# Designing a nanobody against a DUF86 domain-containing protein

The target is a DUF86 domain-containing protein from Nitrobacteraceae, and the sequence here may be just one domain of it. The site on it is formed mostly by helices, with a little loop.

Target sequence: MPGRDRHCRTARSGRCRPHPDGSCAVAVSRRSVLDWLNDIIAWGERLEGHLAGVSYEGFLNDPKTQDAAAKCAEAIGVAANELAKLDPTLEARFPELQLGLAYRARNKLSHGYYMVEQQIVWTTVTISIPQTVAAARRAKYLF

Starting nanobody (VHH) sequence: QVQLVESGGGLVQPGRSLRLSCAASGYIPLGDFMAWYRQAPGKQRELVASILIPGITNYADSVKGRFTISRDNGKNTVYLQMNSLKPEDTAVYYCNVILFEYWGQGTQVTVSS

The two are predicted to dock like this:
């Protein structure tokens, strides 16, 4: 039942640009510093939820929790990199953000977290990443 | 641009000790681990020990109780104290800053009669 509107609904505004195939694309707004900070915080809160009540030994024996934690850390690292590109002065003003470190953690985990010792993964997701999240909450105050 | 230079390797008899040092020539990012890896001929490189700060360390099972990693923030240096050395500890030992992936050139440790 292909009854959905395939055409722009805002043609008078000029916000719709047709594609050669007849579809319509809305111009995508550039994401703000605040948008990226909110992403870091949201993924950080999800990470905290996955690790709630989890011990190091429990983490080692739970691939599901390991994968969930790695996903959150990867998302935070992507957001950290985009934030650093958008405002290159931000980390100098808020050194506790550690945006470069968060991005490097994401790069390491994206090559397969199994190639990184589990103690390194655990310390990263329980100490390093939470520091970045806390700093993002503080930096958000200024926007 | 951080350069890591390892030193302190050598040939020693089983049961003896060595202390490896790794000096960094630049700023190590706050919050990254410093580590020692080793690679024996024909084997994959393995993590031996890592340190974030004093009290937050990790060791391979094969070296626990014999090796101690430590860090001197004032000298930008990490150490590996290796006690009760065994022939299976024979390898090239590499200093590493884990998340930023800075590597040294390695120092040879040979434990042999």
């Amino acid at each position: 039942m292909p009854g959905r509107d395939r055409h722009c609904r805002t043609a008078r505004s000029g916000r719709c640009r047709p594609h050669p195939d007849g579809s319509c694309a809305v111009a995508v707004s550039r994401r703000s510093v605040l948008d990226w900070l909110n992403d870091i915080i949201a993924w950080g809160e999800r990470l905290e939820g996955h690790l709630a009540g989890v011990s190091y030994e429990g983490f080692l024996n739970d691939p599901k929790t390991q994968d969930a934690a790695a996903k959150c850390a990867e998302a935070i690292g992507v957001a950290a990199n985009e934030l650093a590109k958008l405002d290159p002065t931000l980390e100098a003003r808020f050194p506790e953000l550690q945006l470069g470190l968060a991005y490097r953690a994401r790069n390491k985990l994206s090559h397969g977290y199994y190639m990184v010792e589990q103690q390194i993964v655990w310390t990263t997701v329980t100490i390093s990443i939470p520091q970045t999240v806390a700093a993002a909450r503080r930096a958000k105050y200024l926007f | 641009q951080v350069q890591l230079v390892e030193s302190g390797g050598g040939l020693v008899q089983p049961g003896r000790s060595l202390r490896l040092s790794c000096a960094a020539s630049g700023y190590i990012p706050l919050g990254d681990f410093m580590a020692w890896y080793r690679q024996a001929p024909g084997k994959q490189r393995e993590l031996v020990a890592s340190i974030l700060i004093p009290g937050i360390t990790n060791y391979a099972d094969s070296v626990k109780g014999r090796f101690t990693i430590s860090r001197d923030n004032g000298k930008n240096t990490v150490y590996l104290q290796m006690n009760s050395l065994k022939p299976e500890d024979t390898a090239v030992y590499y200093c590493n800053v884990i998340l930023f992936e800075y590597w040294g050139q390695g120092t040879q440790v040979t434990v042999s009669s």

Residues are numbered sequentially along each chain, not by an antibody scheme. Every structure, and every gain or loss described here, is a computed estimate rather than a measurement.

In the starting model, the binder's CDR3 loop sets I98 against target I120, L99 against target L101, A105 and K108, and F100 against target G100, L101 and R104. Binder E101 forms a salt bridge with target K108. In CDR1, D32 meets target L101 and F33 rests on target I120 and T123, while CDR2's N58 lies against target Q119. Each candidate is made from, and compared with, the best design so far, called the reference.

1. Which direction does predicted binding move with I53->N in the binder's CDR2? Sharply downward, so the starting design remains the reference. Binder I53 has no consistent contact with the target, yet with asparagine there the nanobody cannot be placed reliably. The contacts do not explain this, though the isoleucine may help support the loop's shape.

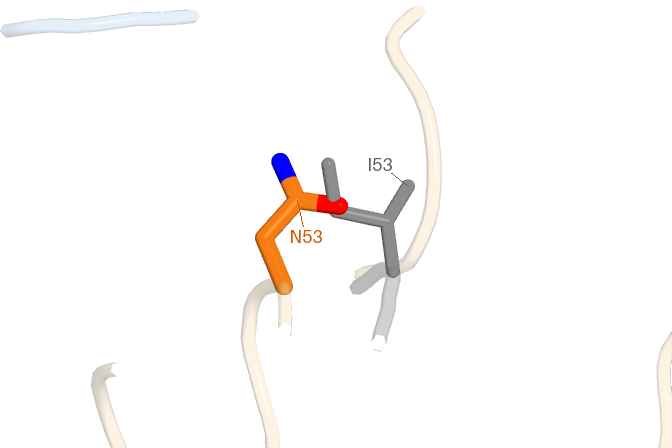
Binder change I53->N, with the old side chain gray and the new one orange; target residues, blue in the close-ups, are too distant to appear here. In every panel, a dashed line is a polar contact in that particular model; a bond that most other predictions lack is treated as absent in the text.

2. How would you describe the impact on binding of F33->Q in CDR1 together with E101->D in CDR3? Positive, by prediction, and both changes enter the reference. Binder Q33 still lies against target I120 and T123, and its amide allows hydrogen bonds that phenylalanine cannot make, here to T124 and the backbone of I120. The shorter binder D101 keeps the salt bridge with target K108. Elsewhere, binder L47 meets target I120, binder L52 meets target T123, and the backbone of binder I98 hydrogen-bonds to target K108, while binder L99 loses touch with that lysine. The added polar contacts may help, but neither change can be credited alone.

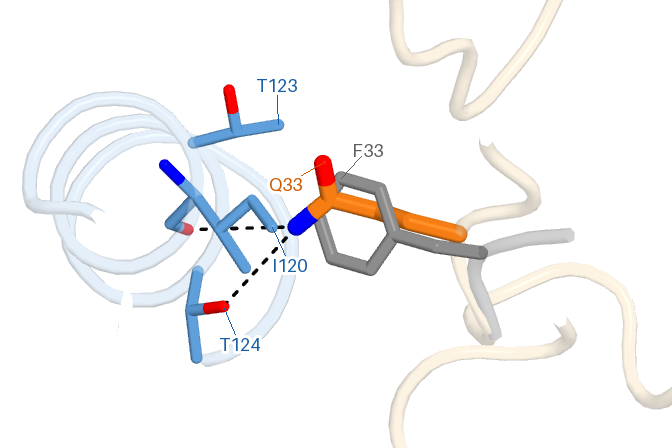
Binder change F33->Q beside target I120, T123 and T124.

3. Where does I56->K in CDR2 belong: stronger binder, weaker binder, or no change? Much weaker binder, as modelled, and the change is dropped. Binder I56 only grazes target T123 and I127, and the lysine version finds no convincing position on the target. A charged group is probably unwelcome beside this largely nonpolar patch.

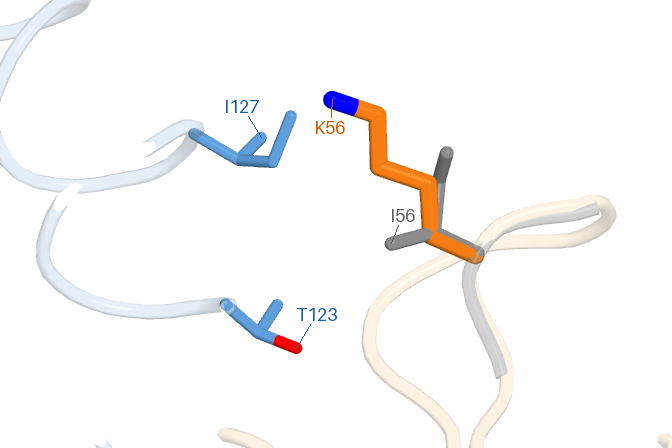
Binder change I56->K near target T123 and I127, with the candidate laid onto the reference's pose.

4. Which way does computed binding go with S50->Q in CDR2? Steeply downward, so the reference keeps its serine. Binder S50 brushes target I120, whereas glutamine leaves the arrangement of the complex uncertain. The longer side chain may not fit the space available.

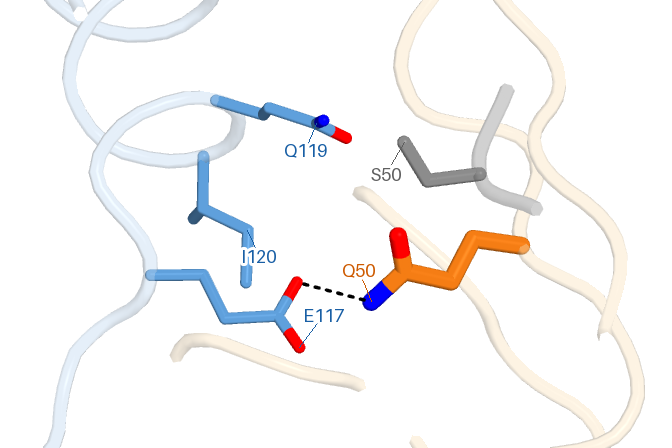
Binder change S50->Q with target E117, Q119 and I120.

5. What impact on binding would you expect from F100->L in CDR3? Strongly negative, in the prediction, and the reference stands. Binder F100 lies against target R104, but with leucine no dependable complex emerges. A flat aromatic ring can stack along an arginine, and leucine, although also hydrophobic, is probably a poor substitute in that role.

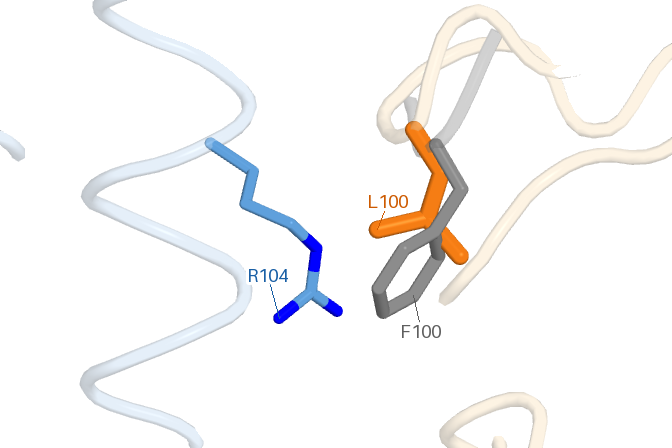
Binder change F100->L next to target R104.

6. Does N58->F in CDR2 give a stronger binder, a weaker binder, or no change? A stronger binder is predicted, and this candidate becomes the reference. Binder N58 hydrogen-bonds to target Y56 and T123 and rests on target Q119, while F58 keeps only the Q119 contact. The backbone of binder F100 gains a hydrogen bond to target R104, and binder Q33 loses its bond to the backbone of target I120. The ring's broad face on the glutamine, along with the adjustment in CDR3, may outweigh the lost hydrogen bonds.

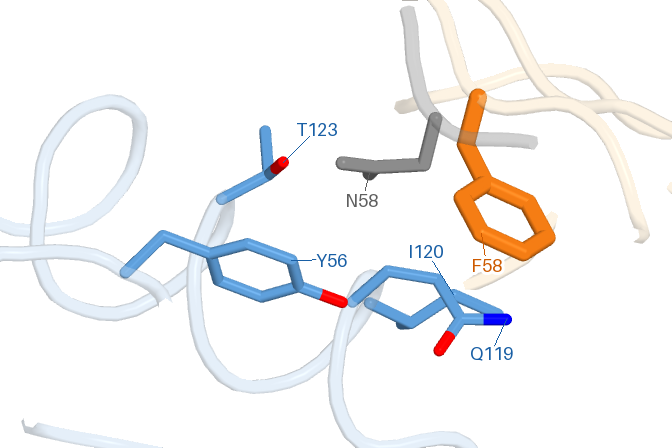
Binder change N58->F among target Y56, Q119, I120 and T123.

7. In which direction does G31->S in CDR1 push modelled binding? Far downward, so it is not kept. The backbone of binder G31 hydrogen-bonds to target Q98 and S128, and the serine version has no trustworthy placement. Serine could in principle make the same backbone bonds, so the contacts leave the loss unexplained.

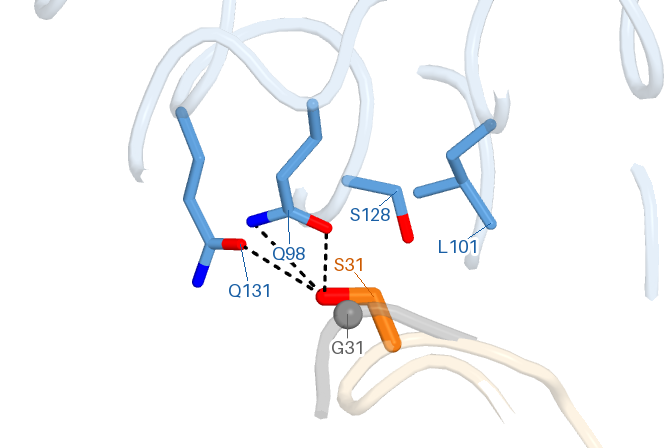
Binder change G31->S with target Q98, L101, S128 and Q131.

8. How would you describe the combined impact of L52->G in CDR2 and D101->G in CDR3? Very negative for predicted binding, and neither change is retained. In the reference, binder L52 sits against target I127 and binder D101 only skims target K108. The candidate adopts a different pose, in which binder G52 has no stable partner and binder G101 lightly touches target I120. Removing side chains and loosening both loops could account for the shift, but the effects cannot be separated.

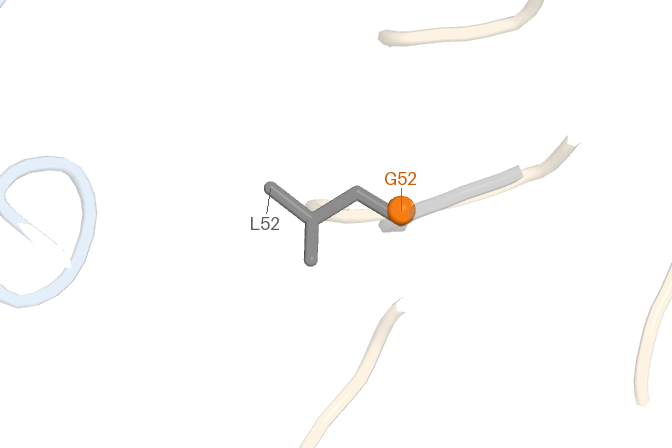
Binder change L52->G, with the old binder laid onto the new pose and no target residue near enough to draw.

9. Which bin fits G31->A in CDR1 plus F58->Y in CDR2: stronger binder, weaker binder, or no change? Weaker binder, as computed, so the reference holds. Binder A31 keeps the backbone hydrogen bond to target S128 but not the one to Q98. Binder Y58 still rests on target Q119 and now hydrogen-bonds to it. Binder Q33 gains bonds to target T124 and the backbone of I120, while binder F100 loses its backbone bond to target R104. New hydrogen bonds evidently do not guarantee improvement, and the decline cannot be assigned to either change.

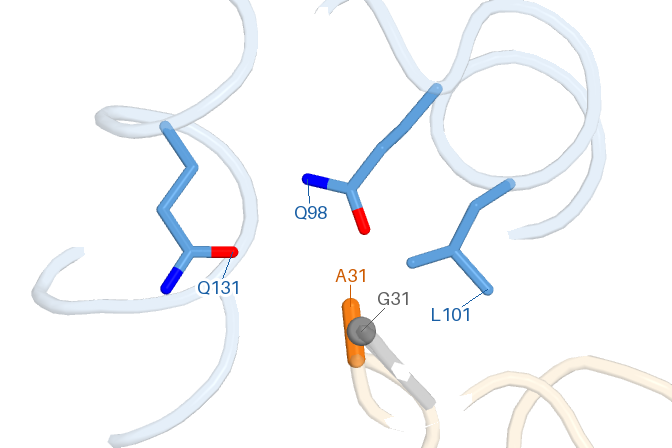
Binder change G31->A with target Q98, L101 and Q131.

10. Where does predicted binding head with F58->L in CDR2 and F100->G in CDR3? Downward, and both are set aside. Binder L58 contacts target I120 as well as Q119. Binder F100 covers target G100, L101 and R104 and bonds to R104 through its backbone, whereas the glycine replacing it hardly reaches that arginine. Binder I98 also loses contact with target K108. The missing CDR3 ring is a plausible cause, though the pairing leaves this unproven.

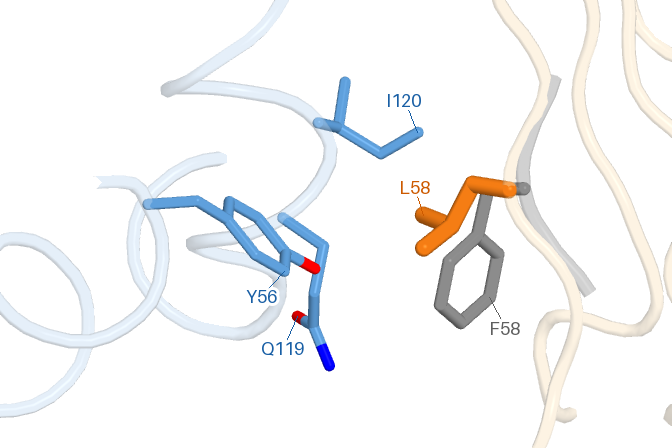
Binder change F58->L beside target Y56, Q119 and I120.

11. How would you judge the impact of G31->Y in CDR1 on binding? Positive, according to the model, and the tyrosine joins the reference. Of glycine's backbone hydrogen bonds to target Q98 and S128, binder Y31 retains the latter, and it now spreads across target Q98, I127, S128 and Q131. Binder L99 also regains contact with target K108. A large ring with a polar tip probably suits this mixed surface, covering ground that glycine leaves open.

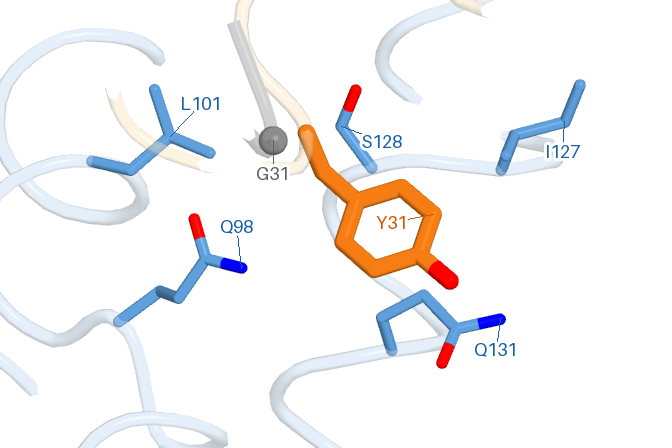
Binder change G31->Y among target Q98, L101, I127, S128 and Q131.

12. Would you file I56->D in CDR2 under stronger binder, weaker binder, or no change? Far weaker binder, by prediction, so isoleucine stays. Binder I56 leans on target I127 in the reference, and the aspartate version cannot be positioned with confidence. Since lysine also fares badly here, the position seems to favor a nonpolar side chain over a charge of either sign.

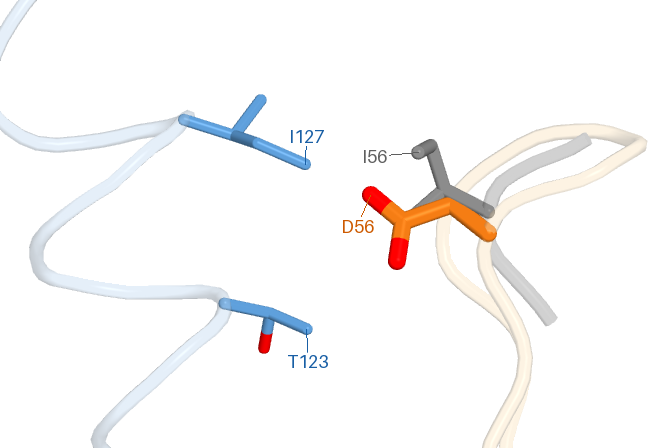
Binder change I56->D near target T123 and I127.

13. Which direction does modelled binding take with D32->Q in CDR1? Sharply downward, leaving the reference as it is. Binder D32 lies against target L101, while glutamine yields no well-defined complex. Contact with a leucine does not explain a preference for aspartate, whose short length or charge may instead matter to the loop's shape.

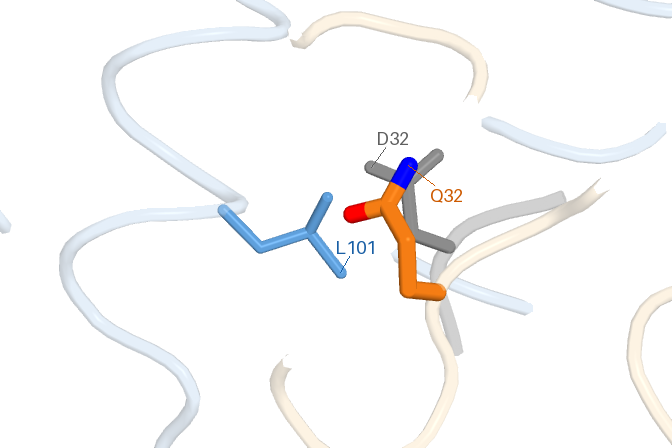
Binder change D32->Q next to target L101.

14. What is the likely impact of F58->P in CDR2 on binding? Heavily negative, as computed, and the change is discarded. Binder F58 rests on target Q119, and with proline the model settles on no reliable arrangement. Proline removes the aromatic ring and the backbone NH and restricts the chain's angles, so it may distort this stretch of the binder.

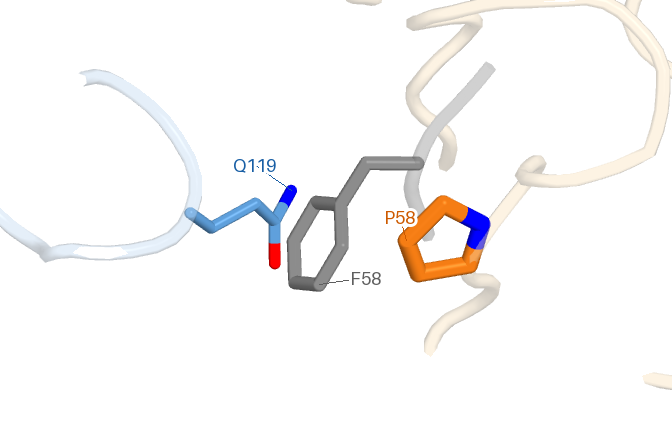
Binder change F58->P beside target Q119.

15. How would you sort L99->V in CDR3: stronger binder, weaker binder, or no change? Much weaker binder, the prediction says, so leucine is kept. Binder L99 touches target L101, A105 and K108, while V99 touches target L101, R104 and A105. Binder Q33 regains its hydrogen bond to the backbone of target I120, but binder Y31 loses target I127. Valine is shorter and branches closer to the backbone, which may put K108 out of reach and shift how the whole nanobody sits.

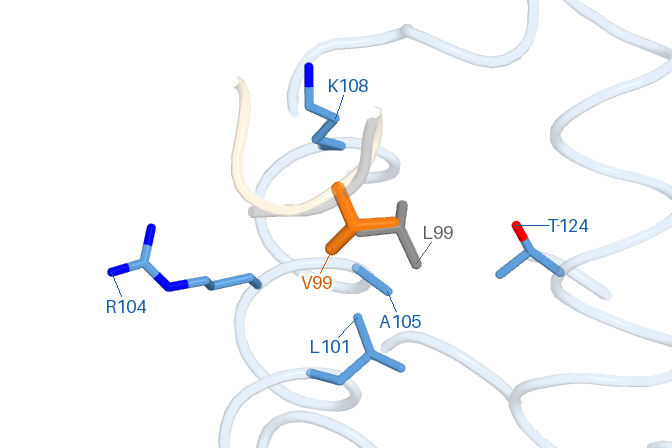
Binder change L99->V with target L101, R104, A105, K108 and T124.

The best design overall is candidate 11, which carries G31->Y, F33->Q, N58->F and E101->D. It is predicted to be far better than the starting nanobody, with moderate confidence in the modelled interface.

Final sequence: QVQLVESGGGLVQPGRSLRLSCAASGYIPLYDQMAWYRQAPGKQRELVASILIPGITFYADSVKGRFTISRDNGKNTVYLQMNSLKPEDTAVYYCNVILFDYWGQGTQVTVSS

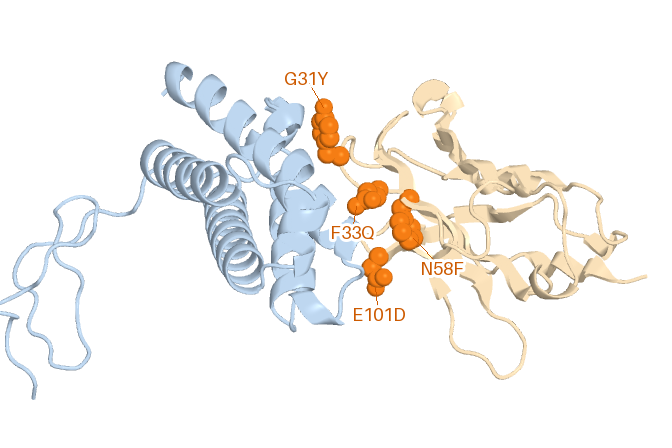
The whole final complex, with the target pale blue, the binder pale orange and the side chains that differ from the start as orange spheres.

Against this target, the predictions favor aromatic and hydrophobic side chains across all three binder loops. In CDR3, they favor leucine at 99, reaching target L101, A105 and K108, and phenylalanine at 100, covering target G100, L101 and R104. Beside them, binder I98 meets target I120. In CDR1, they favor tyrosine at 31 over target Q98, I127, S128 and Q131, and aspartate at 32 by target L101. Binder Q33, on target T123, and binder D101 are supported only as a pair. In CDR2, they favor phenylalanine at 58 on target Q119 and a nonpolar residue at 56 on target I127, which binder L52 also touches. The binder's framework residues Y37 and L47 contact target E117, though their importance is untested.

The predictions disfavor a charge at binder position 56, proline at 58, smaller side chains at 99 and 100, serine at 31, glutamine at 32 or 50, asparagine at 53, and glycines at 52 and 101 together. Even binder residues with little or no target contact, such as S50 and I53, should not be assumed free to change.